Q: The target is a pyruvate kinase C-terminal domain-containing protein from Pseudomonadota.

Target sequence: MSAAAIITYTTSGSTTLRASRGRPEVPILCLTESLVTARKLALAWGVQCVMAPDVINFSNMVGRACQIAKEFEYASPEQSVVITAGVPFGTPGTTNILRIAKID

Starting binder: SNYWINVKEAEALSKLFEDDDNVLAQIELDKNGRVAVAFSKEFREKLKSGDPEAVSLMRLLARLFEMMYGVKVKFSLQ

A model of the two together, with the target as the first chain:
């Protein structure tokens, strides 16, 4: 079984757009603090944006992504999701991380 | 640009990040273009045994990494 969803933390939306262009077989849930970015992504293939506060650490990154994925019914317990973010948190463009996490 | 990751040589998540028990795998791309991969102990064991779900997740992760960042990553189970 593959991942149930891709969850992207983004400021500009560029990596989310790149993922959307690949037409993945699972939905993309974009978490952003930026209303401008959320509006830009509204027409992107397979993308839904949720306004969410910035993450401050890895535990918050995974926990919030999993909670929102469950809340929006993109994933259920025991399914896996792919989560992407830039680190350090709050600083654009330094290191990019993808994680697989299991929904609890 | 191709990057090969040997599953036996990848870092253990317990060594890097132990505050999230539900994390199975991680790939990083730093600003210098270096790729680092880490797995949980359980996920690494499933990959080594050829568990179809683990292999499928790894392939998805590698494909997404390439789509999002333009870096091709391949995995070796040997």
């Amino acid at each position: 079984m593959s991942a149930a969803a891709i969850i992207t933390y983004t400021t500009s939306g560029s990596t989310t757009l790149r993922a959307s262009r690949g037409r993945p077989e699972v939905p993309i849930l974009c978490l952003t603090e930026s209303l401008v970015t959320a509006r830009k992504l509204a027409l992107a293939w397979g993308v839904q944006c949720v306004m969410a506060p910035d993450v401050i650490n890895f535990s918050n990154m995974v926990g919030r992504a999993c909670q929102i994925a469950k809340e929006f019914e993109y994933a259920s317990p025991e399914q896996s999701v792919v989560i992407t973010a830039g680190v350090p948190f709050g600083t654009p463009g330094t290191t990019n991380i993808l994680r697989i996490a299991k929904i609890d | 640009s191709n990057y090969w990751i040997n599953v036996k040589e990848a870092e253990a998540l317990s060594k890097l990040f132990e505050d999230d028990d539900n994390v199975l795998a991680q790939i990083e791309l730093d600003k210098n273009g270096r790729v680092a991969v880490a797995f949980s102990k359980e996920f690494r064991e499933k990959l080594k045994s050829g568990d179809p779900e683990a292999v499928s997740l790894m392939r998805l992760l590698a494909r997404l990494f390439e789509m999002m960042y333009g870096v091709k990553v391949k995995f070796s189970l040997q």

A: All structures and binding changes here are computed predictions, not laboratory measurements.

Q: What does the first candidate, E28D+L61I, do?

A: It is predicted to diminish binding relative to the starting design. On the binder's second strand, E28 rests against target I97, which the shorter aspartate only grazes. In the second helix, I61 keeps leucine's contacts with target L98 and I100 and adds V82, but binder L60 loses target A3 and binder Y69 loses target L98. Either substitution could be responsible.

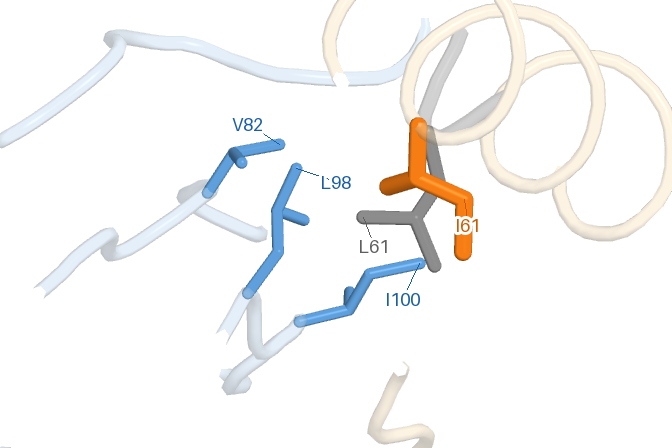
L61I beside target V82, L98 and I100, with the old side chain gray, the new one orange and target residues blue. These views use one predicted model apiece and draw its polar contacts as dashes; the text counts only contacts that most of the models share.

Q: What about F17Y+V23I?

A: Predicted binding is essentially unchanged. Both are loop positions. Y17 meets target F58 and hydrogen-bonds to R99, which phenylalanine only brushed, while I23 keeps target V62 and also reaches R99. The added contacts bring no evident gain, so the starting design remains the running best.

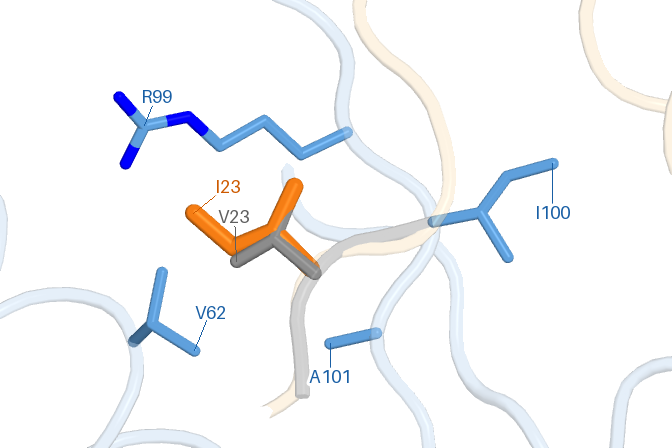
V23I with target V62, R99, I100 and A101.

Q: And M67I+Y69F, in the second helix?

A: This is predicted to leave binding about level, and is not kept. Position 67 trades target G22 for R18. Without the hydroxyl, F69 still touches target N96 and L98 and adds T95. The substitutions could be neutral or could offset each other.

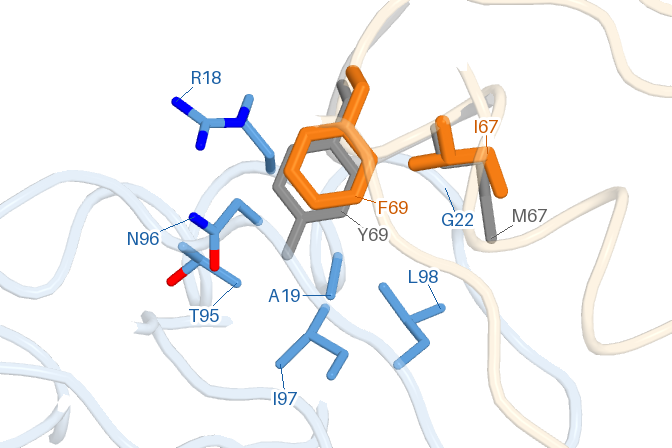
Y69F and M67I near target R18, G22, T95, N96 and L98.

Q: How does E18P+Y69F fare?

A: The pair is predicted to boost binding and becomes the running best. F69 again adds target T95, and binder M68 gains target L98. Loop position 18 has no lasting target contact as either residue. Proline may stiffen the loop, or M67I may have masked a benefit of F69 earlier; the contacts cannot settle which.

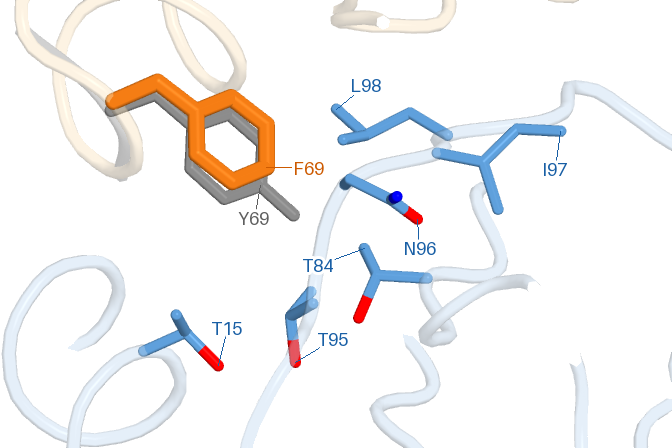
Y69F among target T15, T84, T95, N96 and L98.

Q: What follows from E28F+L29A?

A: The prediction is diminished binding. F28 lies against target I97 as glutamate did, and A29 retains the backbone hydrogen bond to target N96. The contacts do not explain the loss, though trimming leucine might weaken the strand's support within the binder.

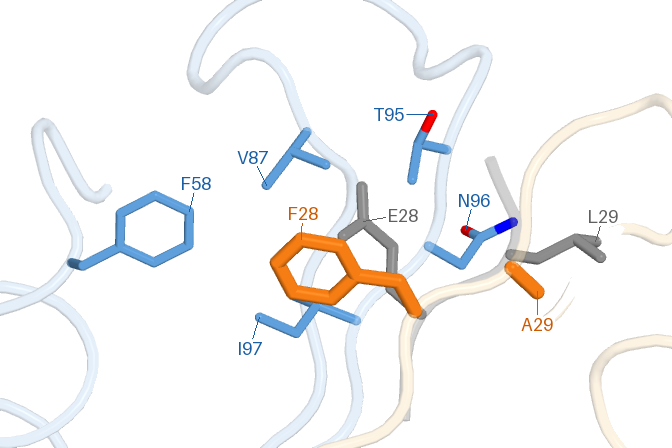
E28F and L29A alongside target T95, N96 and I97.

Q: How about N22S+L60I?

A: Binding is predicted to diminish sharply, and the binder cannot be placed reliably. In the running best, loop residue N22 hydrogen-bonds to the backbone of target K102, while helical L60 skims target S2, A3 and V82. Serine may lack asparagine's reach, and β-branched isoleucine may fit the helix less well, but both explanations are tentative.

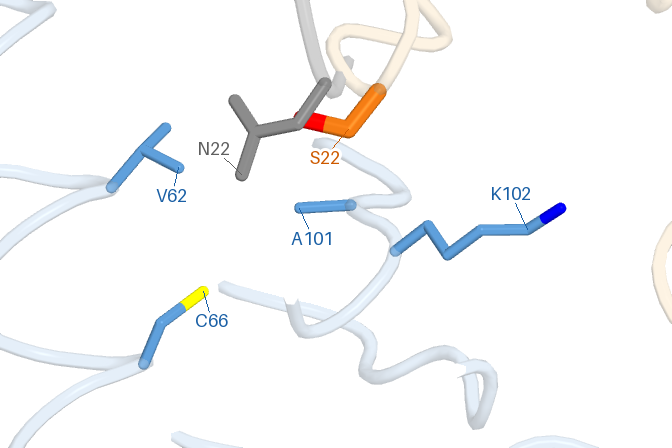
N22S laid onto the earlier design's pose, near target V62, A101 and K102.

Q: What happens with A25G+L61Y?

A: A large drop in binding is predicted. Strand residue G25 keeps its backbone bond to target I100 but loses alanine's side-chain contact, and glycine generally destabilizes strands. Y61 still touches target L98 and I100, yet its bulky, polar-tipped ring may suit that hydrophobic patch poorly.

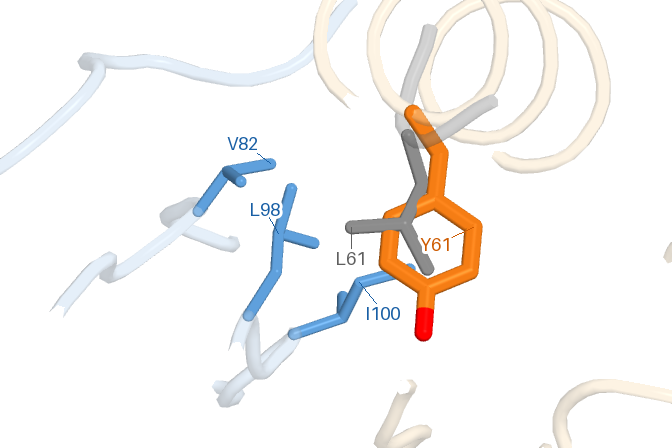
L61Y against target V82, L98 and I100.

Q: And E53L+L61K?

A: These are predicted to diminish binding greatly, leaving no dependable model of the complex. E53, in the second helix, only brushes target M1, whereas L61 sits against target L98 and I100. Burying lysine's charge there is the likelier problem, although it is not tested alone.

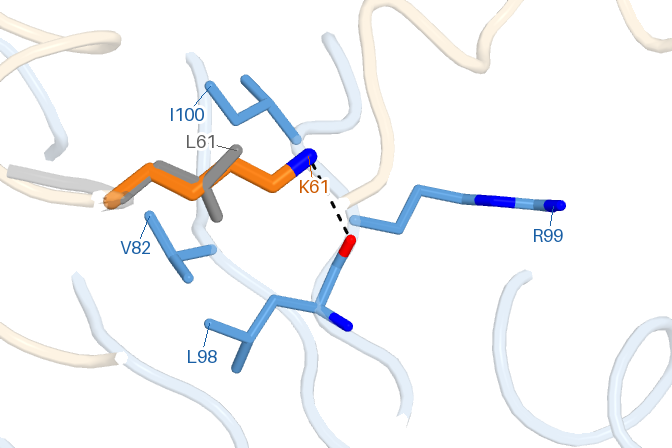
L61K with target V82, L98, R99 and I100.

Q: What does A25R+L60E+M68P do?

A: Predicted binding falls steeply, with no trustworthy placement. Arginine replaces a small side chain against target I100, and glutamate brings charge near target A3 and V82. Proline can disrupt the helix where M68 touches target A19, T84 and L98 and makes a backbone hydrogen bond to R18. Any of these could be damaging.

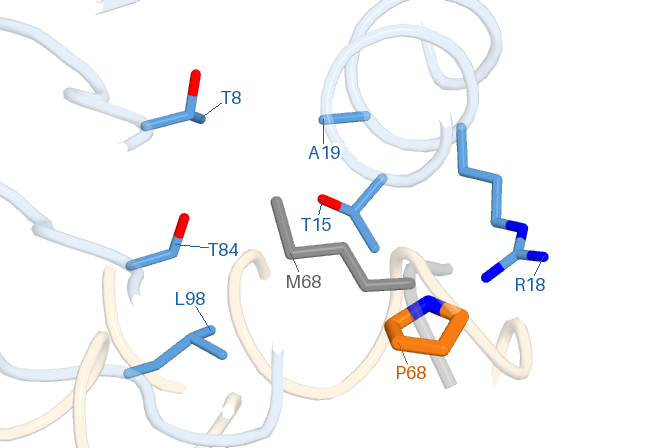
M68P laid onto the earlier design's pose, near target R18, A19, T84 and L98.

Q: What about F17Y+N22D+M68F?

A: This candidate is predicted to diminish binding. Y17 loses the contact F17 makes with target F58 in the running best. D22 keeps the backbone pairing with target K102 but loses asparagine's additional hydrogen bond and sits near target D104, which may repel it. F68 retains methionine's contacts and adds target T15, without rescuing the combination.

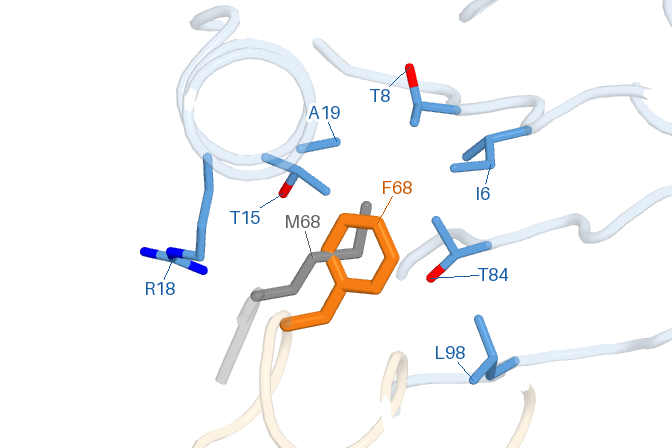
M68F amid target T15, R18, A19, T84 and L98.

Q: How does Q26L+L61N compare?

A: It is predicted to diminish binding severely. Strand residue Q26 touches target I97 and hydrogen-bonds to R99; leucine merely leans on R99. N61 keeps target I100 but loses L98. The salt bridge from binder D20 to target R99 also disappears. Both sites plausibly suffer, one losing a polar partner and the other its hydrophobic cover.

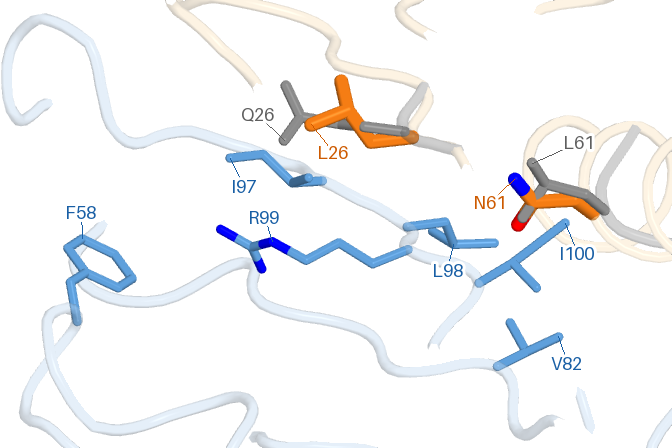
Q26L and L61N around target I97, L98, R99 and I100.

Q: And L24Q+A25K?

A: Here the predicted loss is large, and the binder's position becomes uncertain. L24 and A25 both contact target I100 through side chains and backbone hydrogen bonds. Long polar or charged replacements probably fit badly around that isoleucine and may upset the strand pairing.

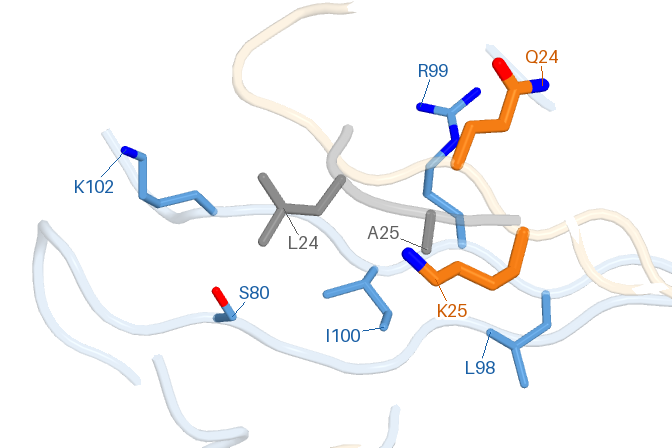
A25K and L24Q near target S80, I100 and K102.

Q: What comes of F17W+I27W?

A: The two tryptophans are predicted to diminish binding. W17 gives up target F58 and finds no stable replacement. W27 preserves the strand's backbone bond to target L98, but binder M68 loses target L98 and binder F69 loses target T95. The larger ring at 27 may nudge the helix aside.

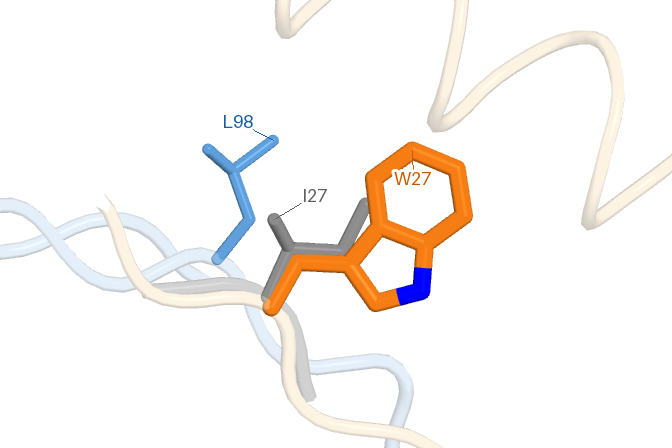
I27W beside target L98.

Q: What about E28S+L29Q+M67N?

A: Diminished binding is predicted. S28 only grazes target I97, where glutamate made firmer contact. Q29 adds hydrogen bonds to target T95 and N96, and N67 exchanges contact with target G22 for a backbone bond to R21. New hydrogen bonds may not repay the lost packing, since polar groups must shed water to form them.

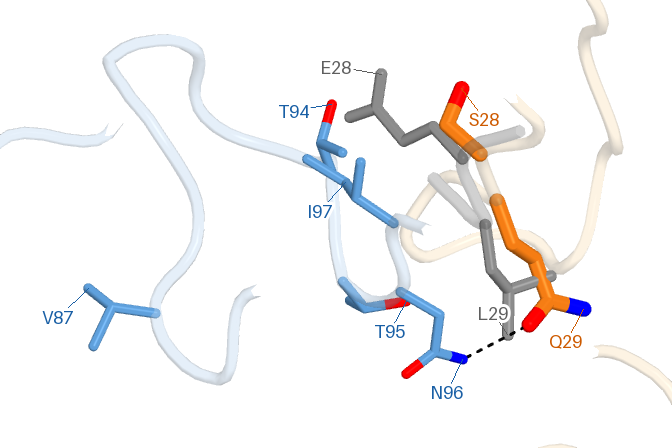
L29Q and E28S along target T94, T95, N96 and I97.

Q: How does I27L+L60F+L61I do?

A: It is predicted to boost binding, and all three substitutions join the running best. Where L60 only skimmed the surface, F60 settles against target S2, A3, I6, V26 and V82. I61 adds target V82 and R99 to L98 and I100, while L27 keeps the backbone bond to target L98. Binder S56 also gains a hydrogen bond to target M1. Fuller hydrophobic coverage is a plausible cause, but no substitution is isolated, and L61I earlier belonged to a losing pair.

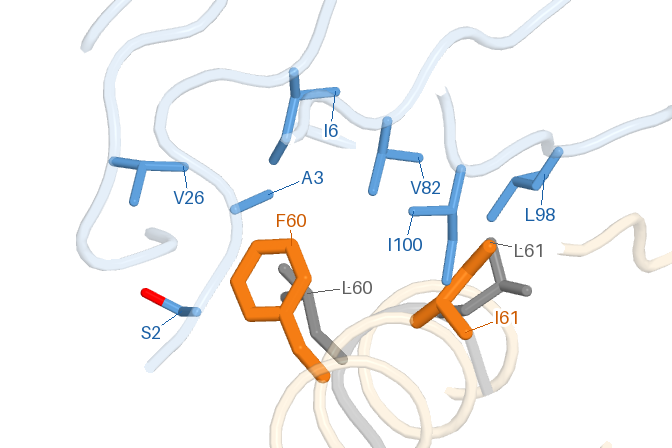
L60F and L61I against target A3, I6, V26, V82, L98 and I100.

Q: What does F60L+M68F do?

A: Against the new running best, it is predicted to diminish binding. L60 retains only target A3, and binder S56 loses target M1. F68 reaches target I6, T15 and T84 but lacks M68's backbone bonds to target R18 and R21. The result fits a preference for the ring at 60, though F68 may share the blame.

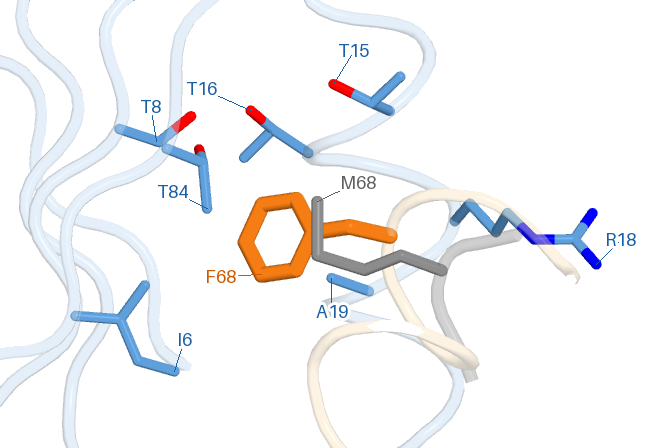
M68F with target I6, T15, R18, A19 and T84.

Q: And Q26E+F60L+I61L?

A: Predicted binding diminishes. E26 forms a salt bridge with target R99, but L60 makes only glancing contact with target A3 and V82, and L61 loses target V82 and R99. Whatever the charge pair contributes, it apparently cannot offset the thinner helix packing.

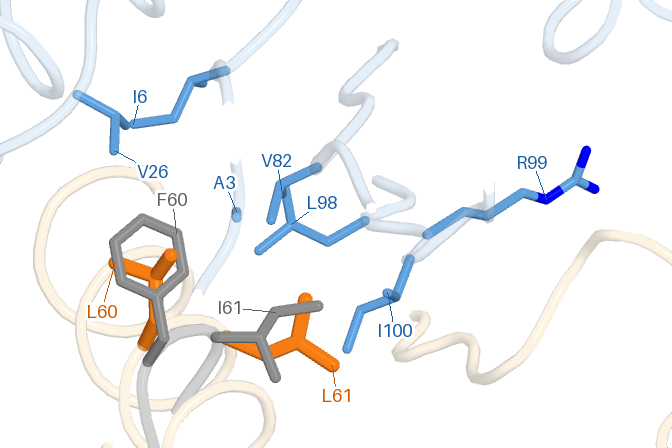
F60L and I61L near target A3, I6, V26, V82, L98 and I100.

Q: What about E28A+F43Q+F65Y?

A: These are predicted to diminish binding substantially. A28 keeps target I97 but loses T95. In the first helix, Q43 gives up phenylalanine's faint contact with target I100, while Y65 touches target L98 as before. Binder F60 also loses target V82. These modest changes hardly explain so large a drop; added polarity at 43 and 65 might disturb the binder's core.

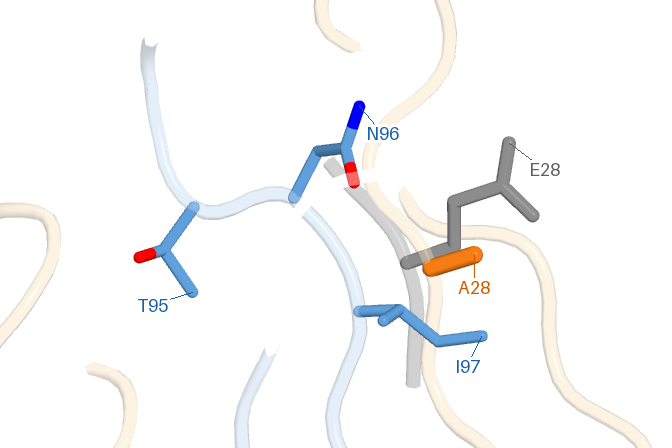
E28A next to target T95, N96 and I97.

Q: What happens with L24V+A25G?

A: The pair is predicted to diminish binding and is set aside. V24 preserves leucine's interactions with target I100, whereas G25 keeps only the backbone bond. Binder V23 also loses target V62. As with the earlier glycine, a missing methyl and a looser strand may contribute.

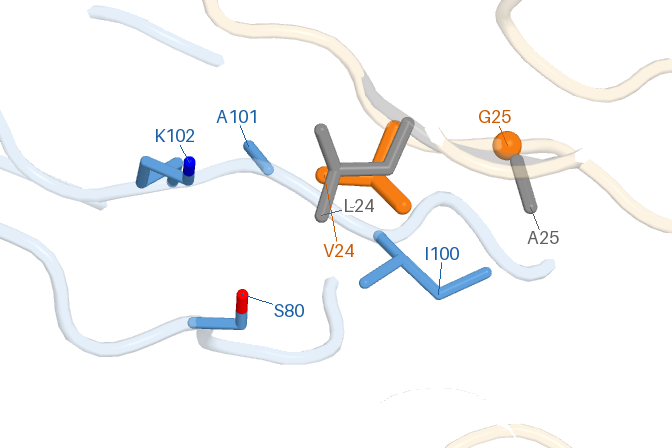
L24V and A25G beside target S80, I100 and K102.

Q: Which design is best overall?

A: The one carrying E18P+I27L+L60F+L61I+Y69F, which is predicted to boost binding greatly over the start and has a confidently modelled interface.

Final binder: SNYWINVKEAEALSKLFPDDDNVLAQLELDKNGRVAVAFSKEFREKLKSGDPEAVSLMRFIARLFEMMFGVKVKFSLQ

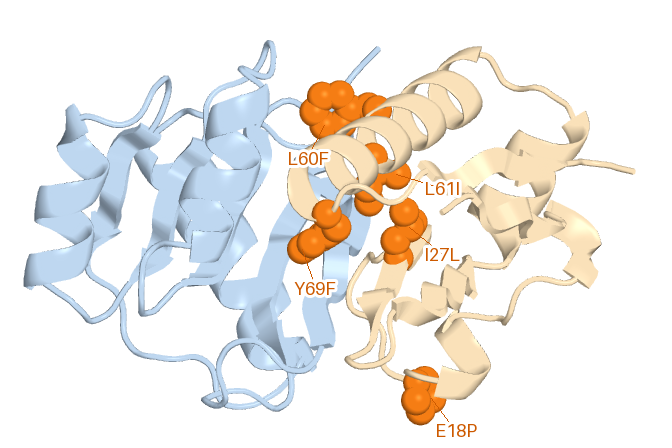
The final complex, with the target pale blue, the binder pale orange and side chains that differ from the start as orange spheres.

Q: What does this target want from a binder?

A: The predictions favor a strand and its flanking loops pairing, backbone to backbone, with target T94 through K102. Binder L24 and A25 supply nonpolar contact with target I100, Q26 offers a polar partner to target R99, and E28 reaches target T95 and I97. N22 pairs with target K102, and F17 covers target F58.

They also favor a hydrophobic helix face: an aromatic ring at binder 60 against target A3, I6, V26 and V82, and an aliphatic side chain at 61 against target V82, L98 and I100. Binder L57, L64, F65, M68 and F69 extend that surface.

Because substitutions come in groups, the cautions are inferences. The predictions argue against polar or charged residues at binder 61, glycine or long charged side chains at 25, tryptophan at 27, shortening 28, proline within the contact helix, and trading hydrophobic packing for extra polar bonds.